Designing an antibody Fv against a phosphatidylinositol kinase

The starting design was an antibody Fv modelled against the strands and loops of a phosphatidylinositol kinase from the FCB group, possibly a single domain of it.

Target sequence: MRQAEIYRNGTLAGVITQYPEKRYEFRYTDEWFQNNALPAISLTLPKTQQVYQSDHLFPFFFNMLSEGVNRQLQARQLRIDEKDYFGLLIATAGADTIGAVTVKPLV

Starting design: VH: QVQLVQSGAEVKKPGASVKVSCKAFGYTFTKSFIHWVRQAPGQGLEWVGWINPKVGLTNYAQKFQGRVTMTRDTSISTAYMELSRLRSDDTAVYYCARWLQDEYQMDIWGQGTMVTVSS VL: DIQMTQSPSSVSASVGDRVTIACRASESVGNYLNWYQQRPGKAPQLLIYAASKLQSGVPSRFSGSGSGTDFTLTINSLQPEDFATYYCQQIWSKDVTFGGGTKLEIK

Folding the sequences together gives this model.
């Protein structure tokens, strides 16, 4: 499996785990989940549950990727398969501005 | 030199709990997962679960859900596996192993901890 | 869980022989398959990852092949230190599983 950290405004909010069997899990940290003053990362990932599962990269994170030709060019330059959406997310979303959310590899 | 050093052998009675430690040396403990794998005498390898030591997130094999707890102390670079309500078929060597997510492999293993459960 | 079946369960061979060990997965695991060597009384050691990639420091007499459900470990020109038990491992699914092992003994 591969895992990436999800930060909001510089604070760790949760983690995404990808399994080779085409399965994603998103989990809020205990600290972020239990703190009622902290918002959900996305309207599609509300803090009504701590763990989410999907057969696809969650829409909020997928929408952080470049689209169309730009994604194809990025994938070629980074030497990443253009269908490896999780790999592209890790490589490109370290400085994202959507709700001040950033994605960092576990390293 | 990268290595994982485990706590010593344990002898327990059925119904007790055991907590095995795994101390990391020679790398940044929080940058790699720790997996736990056991091996009953004369038997094969059986995966128990993993812990992400940076955030404390765990995943357990279904067989061990409800009986195993994996924790860590990042200040001393040590992972722990606790197994409760022990029974005789929990007698095994318990290994910790470092997980490299970029290569999908367990590259460094601890020396193993023998846990014997007998009446 | 994905069942991993190794064959044979044991094999006797002489120094200098060529040995093959089979591993079959109950469903496709792509190339997410590793091979480990375990000498008596020792922890397992990684030999092969991604079905065919040789781990650093492993002699070139070891090789892996296959994808999907059928995999083979080959040892060319056996050495005395190669008499051990060999395990395949799938890391495709959320739950990791190992093969039952193949014990390689001196004839």
């Amino acid at each position: 499996m591969r895992q990436a950290e999800i930060y909001r405004n510089g604070t760790l909010a949760g983690v995404i785990t990808q399994y080779p069997e085409k399965r994603y899990e998103f989990r809020y940290t205990d600290e972020w989940f239990q703190n009622n003053a902290l918002p959900a990362i996305s309207l599609t990932l509300p803090k009504t549950q701590q763990v989410y599962q999907s057969d696809h990269l969650f829409p909020f994170f997928f929408n952080m990727l470049s689209e169309g030709v730009n994604r194809q060019l990025q994938a070629r330059q980074l030497r990443i398969d253009e269908k490896d959406y999780f790999g592209l997310l890790i490589a490109t979303a370290g400085a994202d501005t959507i709700g001040a959310v950033t994605v960092k590899p576990l390293v | 030199q990268v290595q994982l050093v485990q706590s010593g052998a344990e002898v327990k009675k059925p119904g007790a709990s055991v907590k095995v430690s795994c101390k990391a040396f020679g790398y940044t403990f929080t940058k790699s997962f720790i997996h736990w794998v056991r091996q009953a005498p004369g038997q094969g390898l059986e995966w128990v679960g993993w812990i992400n030591p940076k955030v404390g997130l765990t995943n357990y094999a279904q067989k061990f859900q409800g009986r195993v707890t994996m924790t860590r102390d990042t200040s001393i670079s040590t992972a722990y596996m606790e197994l409760s309500r022990l029974r005789s078929d929990d007698t095994a060597v318990y290994y910790c192993a470092r997980w490299l997510q970029d290569e999908y492999q367990m590259d460094i293993w601890g020396q193993g901890t023998m846990v014997t459960v007998s009446s | 869980d994905i069942q991993m079946t190794q064959s044979p369960s044991s094999v006797s061979a002489s120094v200098g022989d060529r040995v093959t060990i089979a591993c079959r997965a109950s469903e496709s695991v792509g190339n997410y398959l590793n091979w480990y060597q375990q000498r008596p009384g020792k922890a397992p050691q990684l030999l092969i990852y991604a079905a065919s990639k040789l781990q650093s420091g492993v002699p070139s007499r070891f090789s892996g092949s296959g994808s999907g459900t059928d995999f083979t470990l080959t040892i060319n020109s056996l050495q005395p230190e190669d008499f051990a038990t060999y395990y395949c491992q799938q890391i495709w699914s959320k739950d990791v599983t190992f093969g039952g092992g193949t014990k390689l003994e001196i004839k």

All structures and outcomes here were computed predictions, and none was tested by experiment. Residues are numbered sequentially along each chain, with the binder's marked VH or VL.

VH Phe33, Trp50, Trp99 and Tyr104 gathered around target Met1, while VH Asn52 and Gln101 hydrogen-bonded to target Gln3. VH Lys54, Val55 and Leu57 lay across the target's strands. VL Tyr32 and Trp92 rested on the target loop at Pro20, and VL Lys94 formed a salt bridge with target Glu25. Each round altered the best design so far, called the baseline.

Following VL Tyr32Asp in round one, the binder was predicted to bind far less tightly. This CDR-L1 tyrosine had lain against target Pro20, and with aspartate no reliable pose emerged. Aromatic rings pack well against proline, and a short, charged side chain probably could not supply that surface. The swap was dropped.

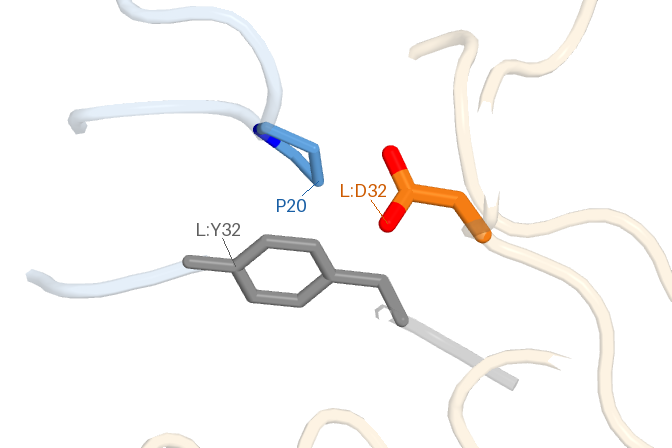
VL Tyr32Asp beside target Pro20, with the old side chain in gray, the new one in orange and the target in blue. The close-ups each come from a single predicted structure, whose polar contacts are dashed; the text counts only contacts that most of the models share.

Round two paired VH Leu57Gly with VH Trp99Val, and the predicted effect on binding was strongly unfavorable. The CDR-H2 leucine had touched target Arg27, while the CDR-H3 tryptophan had pressed against target Met1 and hydrogen-bonded to its backbone. The variant could not be placed with confidence and was discarded. Both swaps removed packing surface, so neither could be blamed alone.

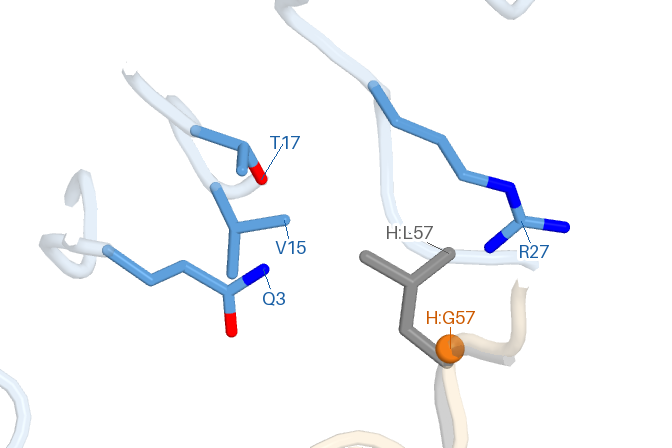
VH Leu57Gly, laid onto the earlier design's pose, with target Gln3, Val15, Thr17 and Arg27.

Judged against the baseline, VH Tyr104Asn in round three conferred diminished predicted binding. The CDR-H3 tyrosine had spanned target Met1, Arg2 and Pro20 and hydrogen-bonded to Arg2. Asparagine offered only a hydrogen bond to the Met1 backbone, and VH Trp99 lost its hold on that residue. A small polar group apparently could not replace the broad ring, so tyrosine stayed.

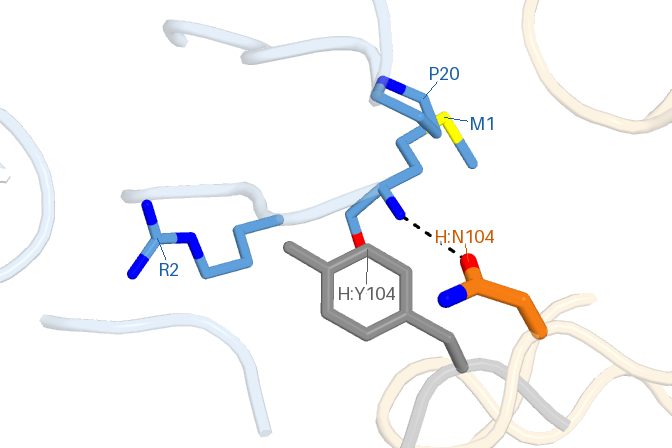
VH Tyr104Asn with target Met1, Arg2 and Pro20.

Predicted affinity after VH Trp99Met, in round four, was greatly reduced. No trustworthy pose remained, and the baseline stood. Methionine is hydrophobic, but it has neither a flat ring nor a side-chain hydrogen-bond donor, which suggested that the site at target Met1 needed more than a greasy neighbour.

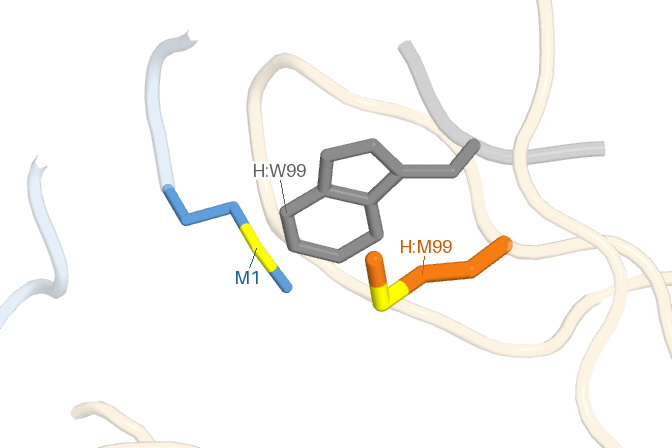
VH Trp99Met beside target Met1.

Following VH Trp99Tyr in round five, the binder was expected to bind more tightly. Tyrosine preserved both the packing against target Met1 and the hydrogen bond to its backbone, although VH Leu57 came away from target Arg27. Unlike valine or methionine, tyrosine shares tryptophan's pairing of ring and donor. Its smaller ring may have fitted better, but the contacts did not explain the gain. This design became the baseline.

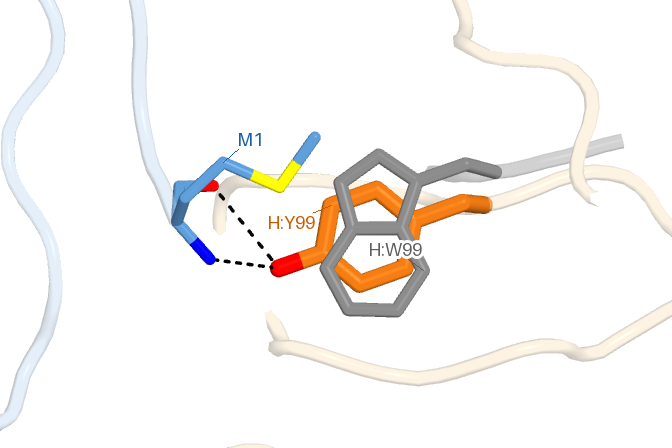
VH Trp99Tyr beside target Met1.

Round six combined VL Trp92His and VL Ser93Arg, and the computed effect on binding was highly unfavorable. In CDR-L3, the tryptophan had covered target Pro20 and Glu21, with a backbone-to-backbone hydrogen bond to Glu21, while the serine only grazed target Tyr19 and Glu21. The variant found no convincing pose and was set aside. The smaller ring, the bulky new charge or both could have been responsible.

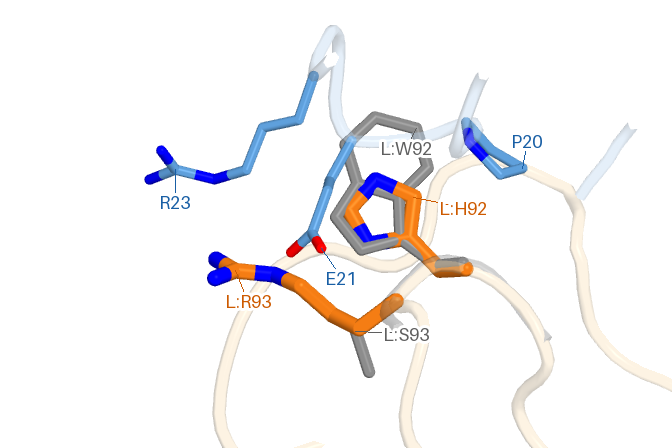
VL Trp92His and VL Ser93Arg, laid onto the earlier design's pose, with target Pro20, Glu21 and Arg23.

Against the baseline, VH Gln101Leu in round seven gave much weaker predicted binding. This CDR-H3 glutamine had lain against target Arg2 and Leu106 while hydrogen-bonding to the backbone of target Gln3. Leucine is similar in size but lacks the amide, and it left the pose uncertain. The polar tip therefore seemed important, and glutamine was retained.

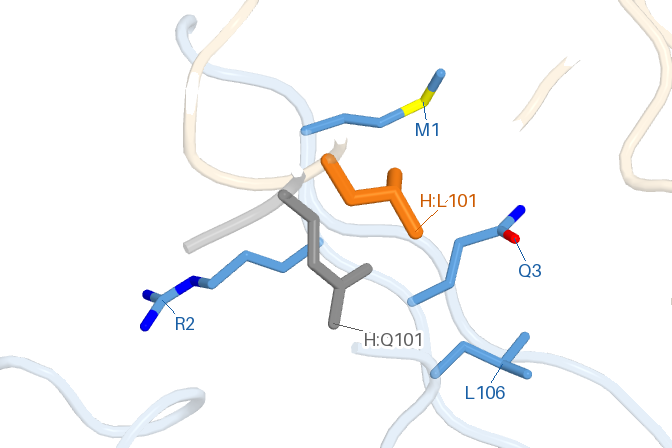
VH Gln101Leu with target Met1, Arg2, Gln3 and Leu106.

Modelled affinity after VH Leu57Gln and VH Asp102Asn, in round eight, was improved. The leucine had by then been resting on target Val15, whereas glutamine hydrogen-bonded to target Gln3 and lay along target Arg27. VH Val55 lost a contact with target Glu5. VH position 102, in CDR-H3, made no lasting target contact before or after. The new hydrogen bond was a plausible cause, but removing a negative charge could also have helped. Both swaps were carried forward alongside VH Tyr99.

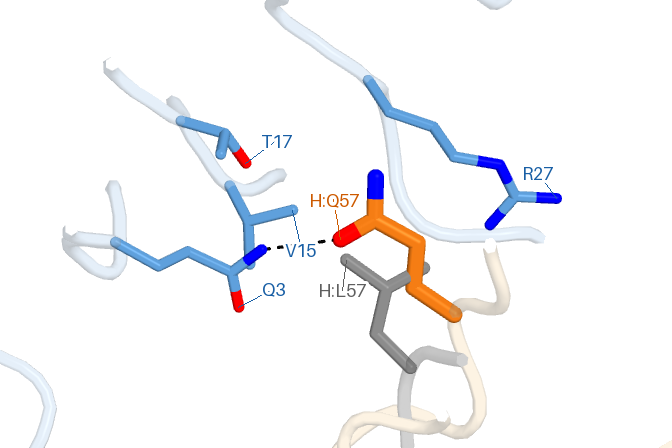
VH Leu57Gln with target Gln3, Val15, Thr17 and Arg27.

Following VH Asn52Asp in round nine, the binder was predicted to hold the target far less tightly. The CDR-H2 asparagine had hydrogen-bonded to target Gln3, and the variant had no dependable pose. Aspartate keeps the shape but gives up the donor and adds a charge, either of which might have been costly beside that glutamine. The baseline was kept.

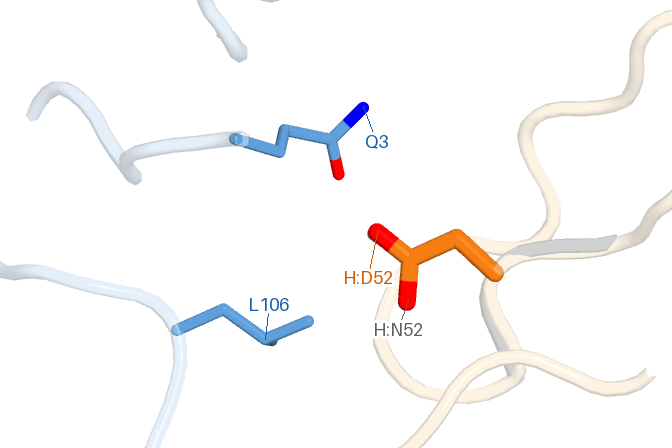
VH Asn52Asp, laid onto the earlier design's pose, with target Gln3 and Leu106.

Round ten brought VH Tyr104Asn together with VL Trp92Gly, and the predicted effect on binding was severely unfavorable. Both rings had bordered target Pro20, the tyrosine also reaching target Met1 and Arg2, and the tryptophan target Glu21. Without them the complex could not be modelled confidently, and the pair was rejected. The VH swap had already hurt on an earlier baseline; the glycine probably added to the damage, but was not tested alone.

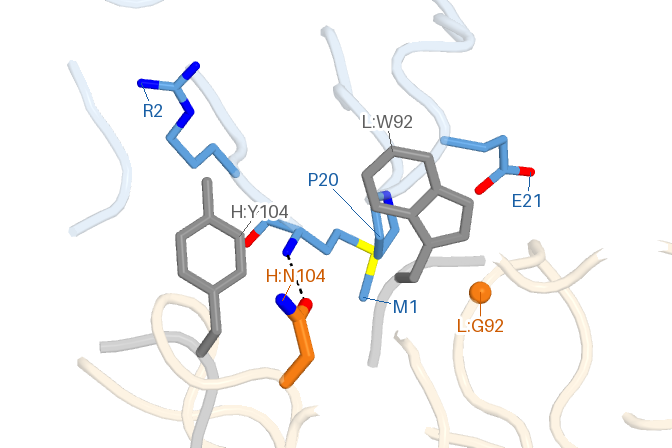
VH Tyr104Asn and VL Trp92Gly with target Met1, Arg2, Pro20 and Glu21.

Compared with the baseline, VH Gln101Tyr in round eleven conferred sharply diminished predicted binding. The ring settled against target Leu106 and Val107, giving up glutamine's contact with target Arg2 and its bond to the Gln3 backbone. VH Tyr104 also lost its hydrogen bond to Arg2. VH Lys54 came near the like charge of target Lys104, although VL Lys94 escaped a similar encounter with target Arg23. As with leucine, nonpolar packing seemed a poor trade for the amide, and the swap was dropped.

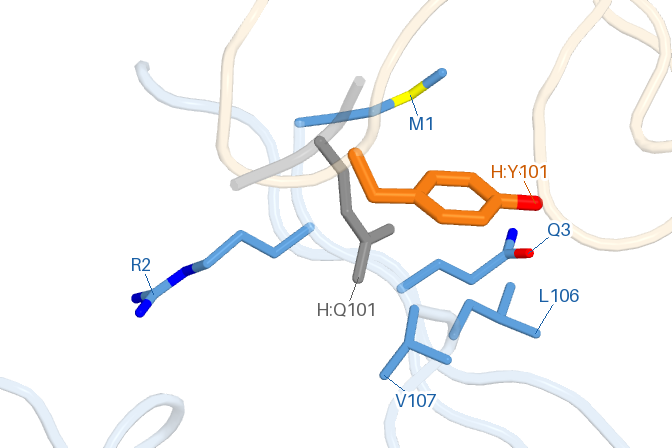
VH Gln101Tyr with target Met1, Arg2, Gln3, Leu106 and Val107.

Computed affinity after VH Tyr99Leu and VL Trp92Phe, in round twelve, was greatly reduced. No reliable pose was found, and the baseline held. Leucine removed the ring and hydroxyl from beside target Met1, while phenylalanine offered less surface to target Pro20 and Glu21. The loss agreed with earlier nonaromatic swaps at VH position 99, but the share due to each change remained unknown.

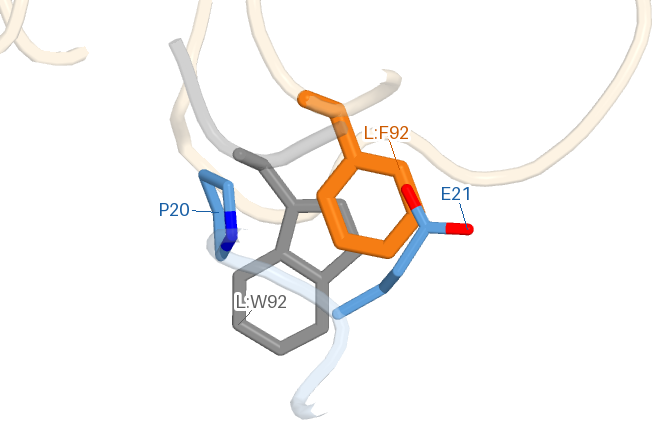
VL Trp92Phe with target Pro20 and Glu21.

Following VH Phe33Val in round thirteen, the binder was predicted to bind far more tightly. The CDR-H1 phenylalanine had touched target Met1, Gln3 and Leu106. Valine touched only Met1, while VH Trp50 gained packing against target Gln3. Perhaps the ring had crowded the site, and a compact side chain let its neighbours settle closer. A residue could evidently touch less of the target and still serve the design better. The swap joined the baseline.

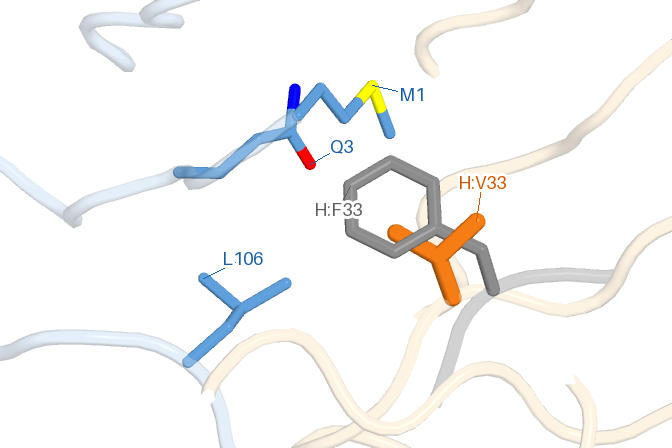
VH Phe33Val with target Met1, Gln3 and Leu106.

Round fourteen made the swap VL Ser93Gly, and its predicted effect on binding was essentially null. Serine and glycine alike only brushed target Tyr19 and Glu21, so the hydroxyl appeared to contribute little. The baseline kept serine.

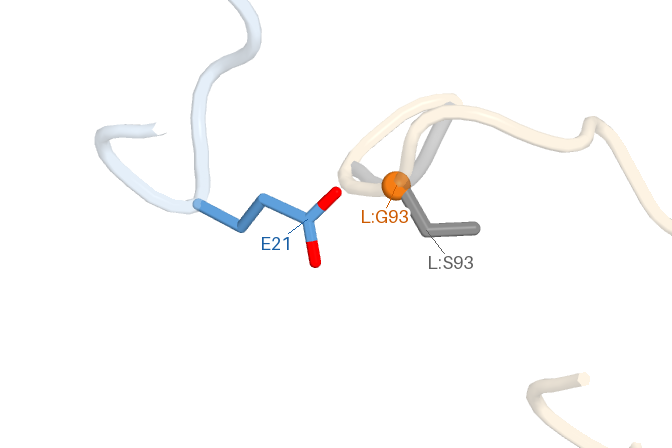
VL Ser93Gly beside target Glu21.

Judged against the baseline, VL Tyr32Arg in round fifteen weakened predicted binding. Arginine made no stable target contact where tyrosine had met target Pro20. VL Trp92 also lost its backbone bond to target Glu21, and VL Lys94 its salt bridge to target Glu25. Charges of both signs had now fared poorly here, suggesting that the ring helped seat VL against the loop. Tyrosine stayed.

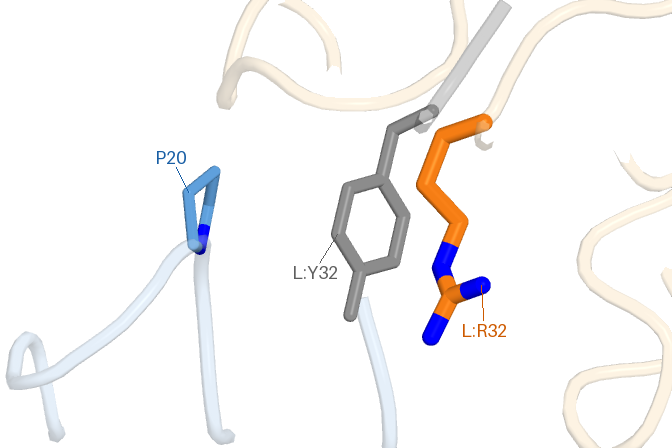
VL Tyr32Arg beside target Pro20.

Expected affinity after VH Val55Tyr, in round sixteen, was much reduced. Tyrosine kept the CDR-H2 valine's contacts with target Leu12 and Val15 and added packing and a hydrogen bond at target Glu5, which also gained a salt bridge from VH Lys54. However, VH Lys31 and Ser32 lost their hold on target Val107. The larger side chain may have shifted the binder, buying local contacts at the expense of the target's C-terminal end. It was not kept.

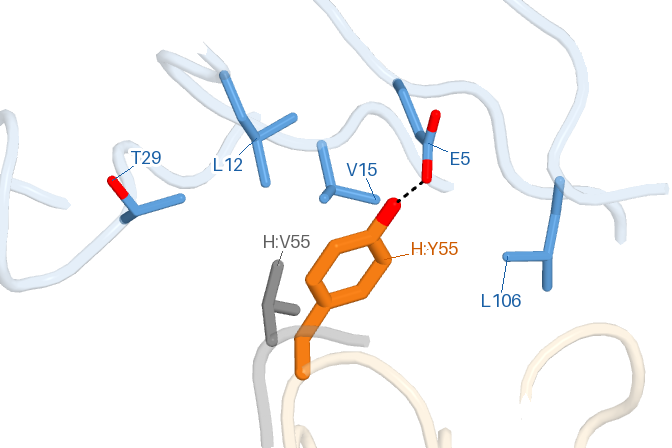
VH Val55Tyr with target Glu5, Leu12, Val15, Thr29 and Leu106.

The best design overall was the baseline from round thirteen, carrying VH Phe33Val, Leu57Gln, Trp99Tyr and Asp102Asn, with VL unchanged. Its interface was modelled with confidence, and its predicted binding was far better than at the start.

Final design: VH: QVQLVQSGAEVKKPGASVKVSCKAFGYTFTKSVIHWVRQAPGQGLEWVGWINPKVGQTNYAQKFQGRVTMTRDTSISTAYMELSRLRSDDTAVYYCARYLQNEYQMDIWGQGTMVTVSS VL: DIQMTQSPSSVSASVGDRVTIACRASESVGNYLNWYQQRPGKAPQLLIYAASKLQSGVPSRFSGSGSGTDFTLTINSLQPEDFATYYCQQIWSKDVTFGGGTKLEIK

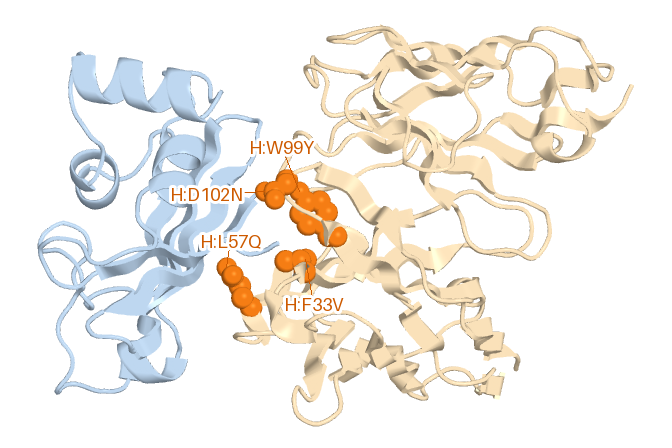
The whole final complex, with the target in pale blue, the binder in pale orange and side chains that differ from the start as orange spheres.

The predictions favored a close fit around target Met1, Arg2 and Gln3. That meant rings able to donate hydrogen bonds at VH 99 and 104, with tyrosine the best tried at each, and a compact valine at VH 33 beside VH Trp50. Target Gln3 was best served by the neutral amides of VH Asn52 and Gln101, and possibly VH Gln57, which was tested only together with VH Asn102. At target Pro20 and Glu21, the predictions favored keeping VL Tyr32 and, on the evidence of paired swaps, VL Trp92, while VL 93 tolerated serine or glycine. They disfavored charge at VL 32, aspartate at VH 52, loss of the rings at VH 99 and 104, loss of the amide at VH 101, and aromatic bulk at VH 33 or 55, even where that bulk touched more of the target.